Designing a minibinder against MEMO1 family protein MTH_45

The target is MEMO1 family protein MTH_45 from Methanothermobacter thermautotrophicus.

Target sequence: MIRRPAVAGAFYERDPAALRRRIEWCFEHELGPGTLPAVGSMRRIKGVIAPHAGYMYSGPVAAHAYHELVSDGIPGTLVIICPNHTGMGSGVSLMQQGAWETPLGTVEIDSELAEAIVRESGIIDLDETAHLAEHSCEVHVPFIQYFTDNFRIVPVTMWMQGHETAADVGHAVASAIRETGRDAAVIASTDFTHYSPQDIAEATDRRIIDRITAMDDTGMYGVISELNATMCGYGPVAATIIASRILGATECDLLRYATSGDVTGDRSSVVGYAHLS

Starting binder: MRRRKSLMQDDDPDTIRFLAFKGLSDEAIRQILEMRVGERREVGDFEVRKKLVKTAYGREVIKVYVYEL

Backbone model:
């Protein structure tokens, strides 16, 4: 099956040349890393966290994640874990085979790694319907396609984001990467606080980010519950922390935080964006 | 019968919310939570089954499958 893009023309440009210029704009923006990365080969990054709003809003912040990942070396496979915004599909839905189409080309699913992940977990379901209209995995793909057409993905959506579910996903992903010997990294897709005054969003997101940079998934859930935070992808982030730790990561750094208010000037109702690796 | 799968753990608050989001009434959800592992039951417009499954970290949990009739 070839999955057609769900949000081309809305979250990013449908025209390939315009999309490439938008991606360059994200990298060169004052809220972005300031430059396009040089492709590296160190291969030390196990996971990154990136926002998934429209490119003109969160793209510069997301570009920090891709700058780090590309500078470290683009892995052969990216496991993209995102929240389920549509309610379609299963509690945790993995698309096992086929390809995703974007304006920049087609990316194949790594079916071998996908099968290995599903074998590790009785909770994860093979369910492509969760992915058909879900933007939060899709928006990350063109950023990598800008640099190479030689990679594959494993897209995972989480409707159920409880800590035990995130632990299952994180363990399954890490175990599958080890067993297959795959050269892979994990992308956790999330925006932070939604639709709050800027100062409240910054304070809330700081509390959450402090737990993430400590690689403290348990504490992150505690802060989210205490503050009734509106972070959309806390399950994906927890799963990525868990998988990264199992794969040997020892550090998580905040690279950039910004809000939609920093982009639009409307600070009365903002969405928080952060990049961490 | 049209198939849809749901992840459920009996004591997980997300489980109740997910079933409600799929359109199940409070009464239907209560009936589902009372089902035994291995039991099959029709609840409203759905067929529901419970199965023991194993997480990637070795814990056995109950997974609820919801099929649209």
């Amino acid at each position: 099956m070839i999955r057609r893009p769900a949000v081309a023309g809305a979250f990013y440009e449908r025209d390939p040349a315009a999309l490439r210029r938008r991606i360059e704009w994200c990298f060169e923006h004052e809220l972005g890393p300031g430059t396009l990365p040089a492709v590296g080969s160190m291969r030390r990054i196990k996971g990154v966290i990136a926002p998934h709003a429209g490119y003109m809003y969160s793209g510069p912040v997301a570009a920090h994640a891709y700058h780090e990942l590309v500078s470290d070396g683009i892995p052969g496979t990216l496991v993209i874990i995102c929240p389920n915004h549509t309610g379609m599909g299963s509690g945790v839905s993995l698309m096992q085979q086929g390809a995703w189409e974007t304006p920049l080309g087609t990316v194949e699913i790594d079916s071998e790694l996908a099968e290995a992940i599903v074998r590790e977990s009785g909770i994860i379901d093979l369910d492509e319907t969760a992915h058909l209209a879900e933007h939060s995995c899709e928006v990350h793909v063109p950023f990598i396609q800008y640099f190479t057409d030689n990679f594959r993905i494993v897209p995972v959506t989480m409707w159920m984001q409880g800590h035990e579910t995130a632990a299952d996903v994180g363990h399954a992903v890490a175990s599958a990467i080890r067993e297959t010997g795959r050269d892979a990294a994990v992308i956790a897709s999330t925006d932070f606080t939604h639709y709050s005054p800027q100062d409240i969003a910054e304070a809330t997101d700081r509390r959450i980010i402090d737990r993430i940079t400590a690689m403290d998934d348990t504490g992150m859930y505690g802060v989210i519950s205490e503050l009734n935070a509106t972070m959309c992808g806390y399950g994906p982030v927890a799963a990525t922390i868990i998988a990264s730790r199992i794969l040997g990561a020892t550090e998580c750094d905040l690279l950039r935080y910004a809000t939609s208010g920093d982009v639009t000037g409307d600070r009365s109702s903002v969405v928080g964006y952060a990049h961490l690796s | 019968m049209r198939r849809r799968k749901s992840l459920m753990q009996d004591d997980d608050p997300d489980t109740i919310r997910f079933l409600a989001f799929k359109g199940l009434s409070d009464e239907a959800i209560r009936q589902i939570l009372e089902m035994r592992v291995g039991e099959r039951r029709e609840v409203g417009d759905f067929e529901v089954r419970k199965k023991l499954v194993k997480t990637a970290y070795g814990r056995e949990v109950i997974k609820v499958y919801v099929y649209e009739l």

Every structure and outcome here is predicted by computer, not measured in an experiment.

1. What do F21L, V53M and K63Y do to the starting binder? Result: Computed binding goes down sharply. Originally, F21 lies against target G87 and W159, V53 touches target G122, and K63 forms a salt bridge with target D125. Tyrosine cannot keep that bridge, but the mutant has no reliable placement on the target, and no single change can be blamed.

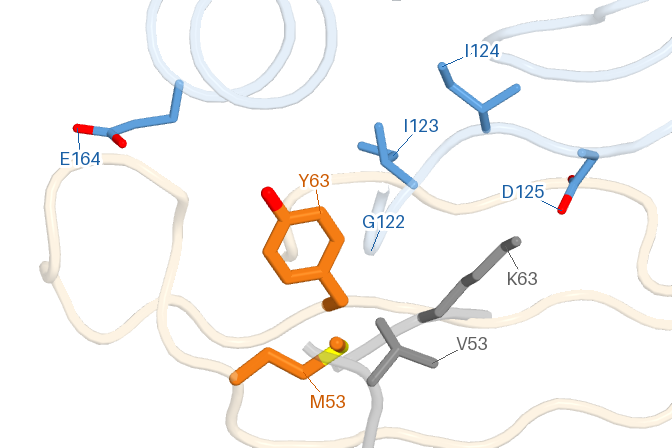
Binder changes K63Y and V53M near target G122, I123 and D125, with old side chains gray, new ones orange and target residues blue. In every panel, a dashed line is a polar contact in that particular model; a bond that most other predictions lack is treated as absent in the text.

2. How does the starting binder respond to R17G, F21Y and A56F? Result: The set is predicted to be very harmful. Before the changes, R17 and F21 in helix 1 touch target W159, while loop residue A56 nestles among target E120, D168, H171 and A172. The mutant's position is uncertain, so lost packing and crowding are only possible explanations.

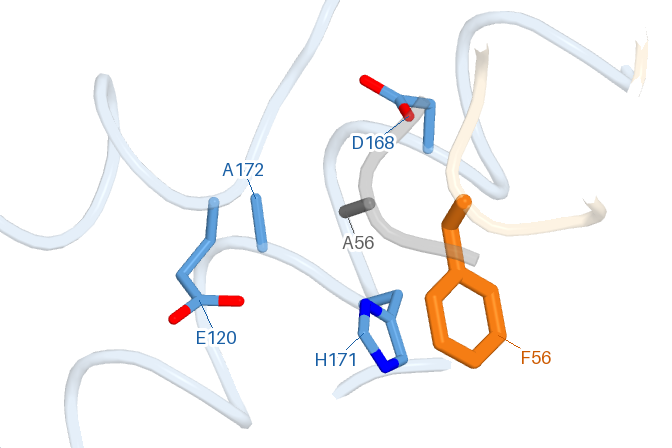
Binder change A56F with target E120, D168, H171 and A172.

3. What about T55N with A56R? Result: Computed binding falls steeply. In the starting binder, T55 on strand 3 rests against target D168, which also hydrogen-bonds to the backbone of binder A56. Either change might disturb this fit, but there is no dependable modelled complex to show how.

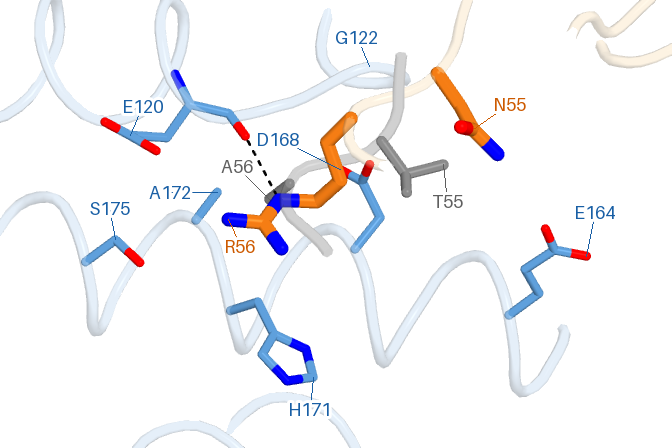
Binder changes A56R and T55N near target E120, D168, H171 and A172.

4. What does F21R do alone? Result: It is predicted to be harmless, with binding about level, so the starting binder remains the current lead. Arginine keeps phenylalanine's contacts with target G87 and W159 and adds a hydrogen bond to the backbone of target T86. Its long side chain apparently stands in for the ring.

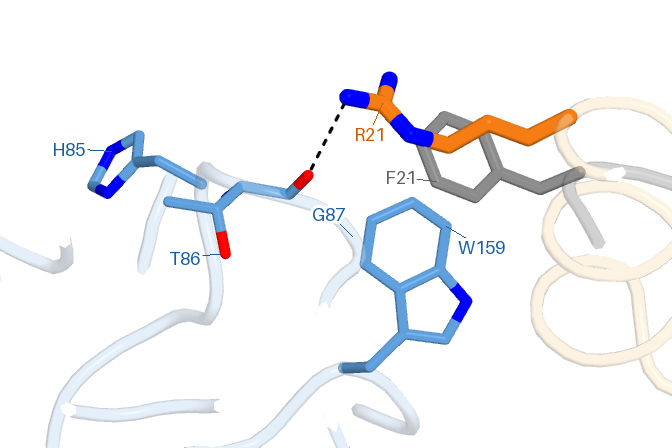
Binder change F21R with target H85, T86, G87 and W159.

5. And A56D alone? Result: This change is predicted to be very harmful, leaving no trustworthy placement. Aspartate puts extra bulk and a negative charge where alanine fits beside the target's acidic E120 and D168. Crowding, repulsion or both are plausible causes.

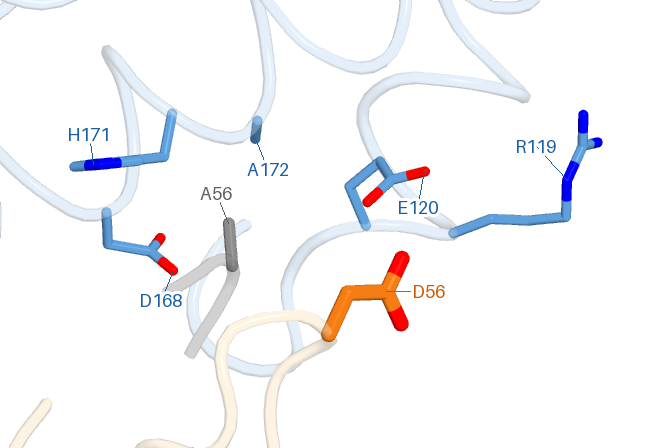
Binder change A56D, laid onto the earlier design's pose, near target E120, D168, H171 and A172.

6. What happens when K5F, F21R and V61I come together? Result: Computed binding goes up, and this mutant becomes the current lead. On strand 1, F5 leans on target S90, replacing K5's backbone hydrogen bond there and its contact with target D125. Neighboring binder S6 gains hydrogen bonds to target S90, G91 and D125. R21 bonds to the backbone of target T86 but lacks F21's contact with target W159, and I61 only grazes target I123, where V61 sat snugly. Some contacts elsewhere disappear, including binder K54's backbone bond to target G122. Better anchoring of strand 1 may explain the gain, though no one change can take the credit.

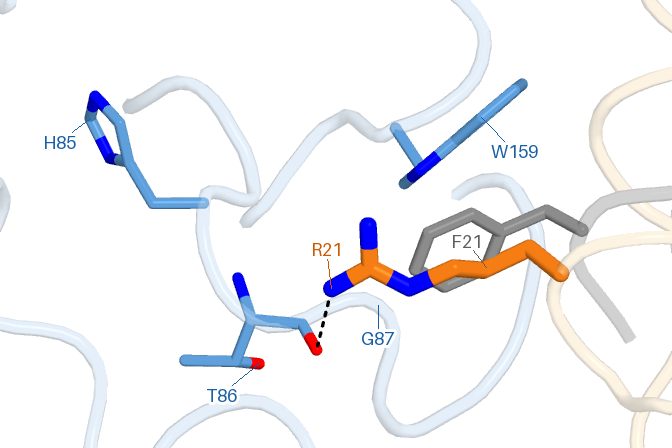
Binder change F21R beside target H85, T86, G87 and W159.

7. How does the current lead fare with D10R, F18Y and A56E? Result: Computed binding drops a long way. In the lead, loop residue D10 has no steady partner, F18 in helix 1 covers target S90, G91 and W159, and A56 adjoins target D168. The mutant cannot be placed reliably. A56E is a suspect by analogy with A56D, but its effect is not isolated.

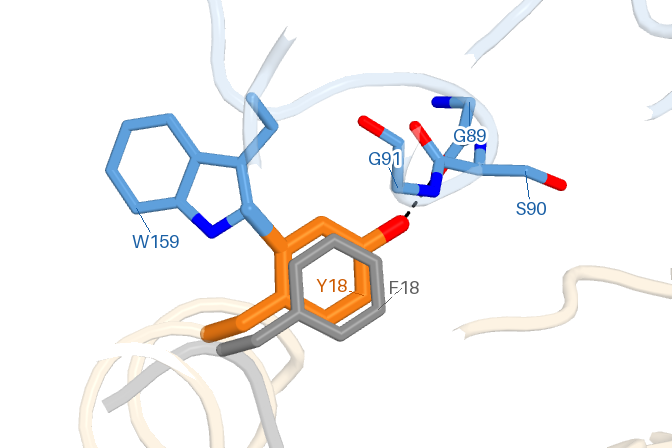
Binder change F18Y with target G89, S90, G91 and W159.

8. What follows from T55K? Result: It is predicted to be very harmful. Threonine's contact with target D168 disappears, and lysine finds no lasting partner despite its complementary charge. Binder A56 also loses its hold on D168, and binder F5 leaves target S90. The compact, branched threonine may help position the adjoining loop.

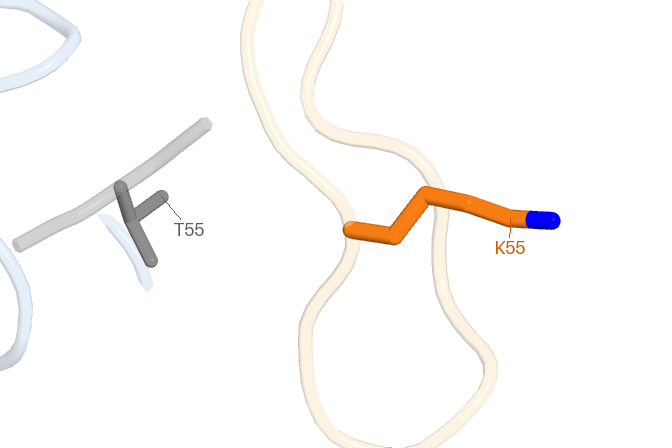
Binder change T55K, with the old binder laid onto the new pose and no target residue close enough to draw.

9. What do F18Y and A56E do without D10R? Result: Again, computed binding goes far down, so the damage does not require D10R. The changes affect the binder's contact points at target W159 and D168, respectively, but without a credible complex their new interactions are unknown.

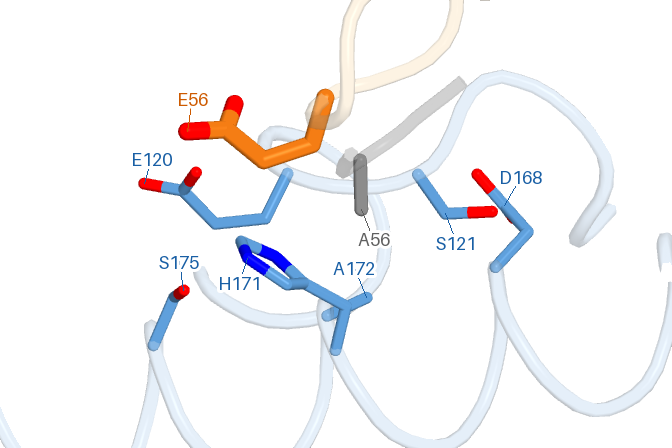
Binder change A56E near target E120, D168, H171 and A172.

10. What is the effect of F18V? Result: The change is predicted to be harmful. Valine still touches target W159 but loses the ring's contacts with target S90 and G91, probably because it is too short. Binder R21 gains a contact with W159, which evidently does not compensate.

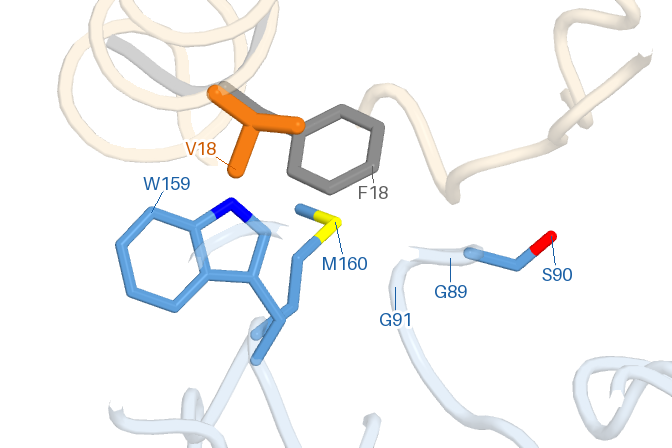
Binder change F18V with target S90, G91 and W159.

11. How does M8P, on strand 1, fare? Result: It is predicted to be helpful and joins the current lead. Methionine touches only target I123, whereas proline also meets target M160 and T165. Elsewhere, binder R3 gains a salt bridge to target D125, binder D10 a hydrogen bond to target T165, and binder D14 a contact with M160. Proline's rigid, nonpolar ring may suit this largely hydrophobic patch and steady the nearby chain.

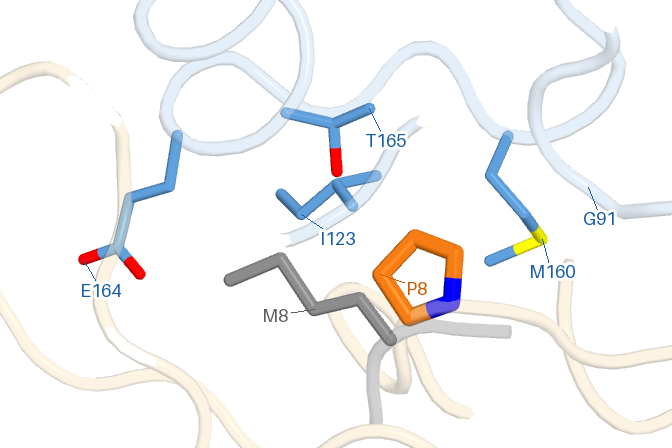
Binder change M8P with target I123, M160 and T165.

12. What about K63R, on strand 4? Result: Computed binding is essentially unchanged, and the current lead keeps lysine. Both residues touch target I123, bond to the backbone of target G122 and pair with target D125. Arginine loses the hydrogen bond to I123, while binder D10 and F18 gain contacts. Either positive side chain appears to serve.

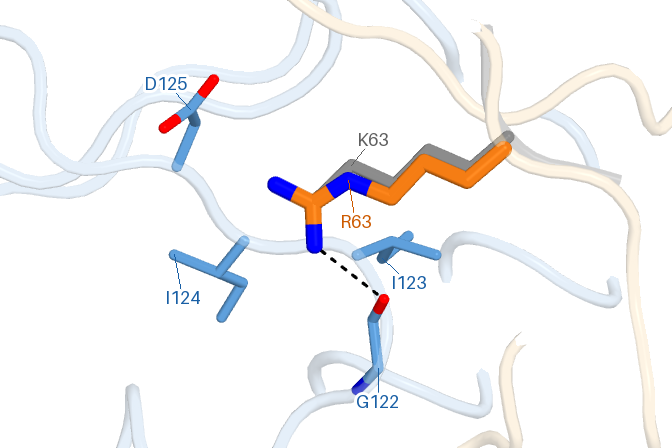
Binder change K63R with target G122, I123, I124 and D125.

13. What does F18Y do by itself? Result: Computed binding goes down. Tyrosine stays against target W159 and hydrogen-bonds to the backbones of target G87 and G89, but gives up target S90 and G91. Binder R3 also loses its salt bridge. As with valine, leaving S90 and G91 may be the cost, even with new hydrogen bonds in exchange.

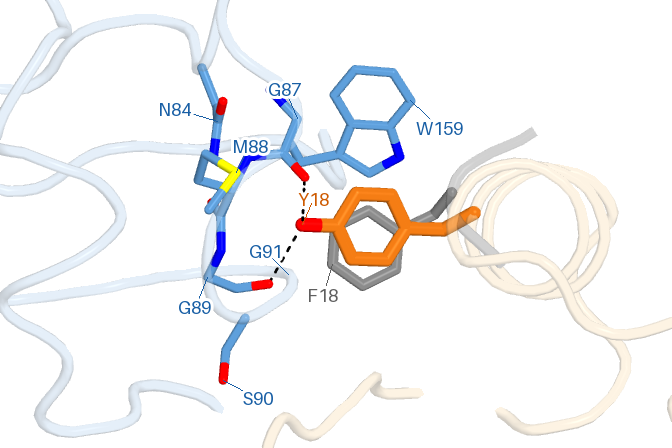
Binder change F18Y with target G87, G89, S90, G91 and W159.

14. What comes of R3L on strand 1 and D11N in a loop? Result: The pair is predicted to be helpful, and both changes are kept. Leucine gives up R3's salt bridge to target D125 and has no steady partner. N11 merely brushes target G162, as D11 did target M160. Meanwhile, binder D10 gains contact with G162 and a hydrogen bond to the backbone of target T165, and binder F18 reaches M160. The changed residues' own contacts do not explain the gain, which may be indirect and cannot be assigned to either one.

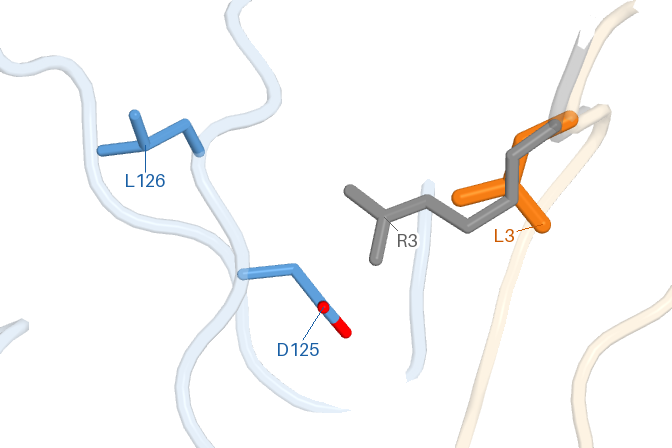
Binder change R3L with target D125 and L126.

The best design overall carries R3L, K5F, M8P, D11N, F21R and V61I. Its computed binding is far above the starting binder's, and its interface is predicted with confidence.

Final binder: MRLRFSLPQDNDPDTIRFLARKGLSDEAIRQILEMRVGERREVGDFEVRKKLVKTAYGREIIKVYVYEL

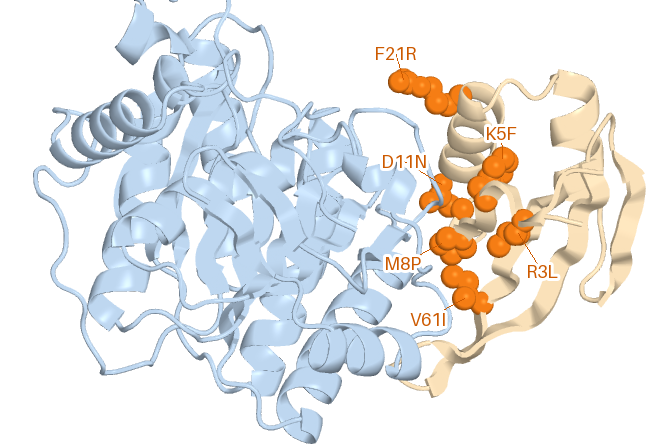
The whole final complex, with the target pale blue, the binder pale orange and side chains that differ from the start as orange spheres.

What does this target want from a binder? Around target D168, H171 and A172, the predictions favor compact residues, binder T55 and A56, with Y57 packing alongside and R59 pairing with target E164. They disfavor lysine at 55, and every mutant with a larger residue at 56 fares badly, though only aspartate is tested alone.

Near target W159 and the loop from T86 to G91, the predictions favor phenylalanine at binder position 18 over valine or tyrosine, and accept phenylalanine or arginine at 21. Along target I123, M160 and T165, they favor proline at binder position 8, accompanied by hydrogen bonds from binder S6 and D10. Opposite target D125, lysine or arginine suits binder position 63, while a further salt bridge from position 3 appears dispensable.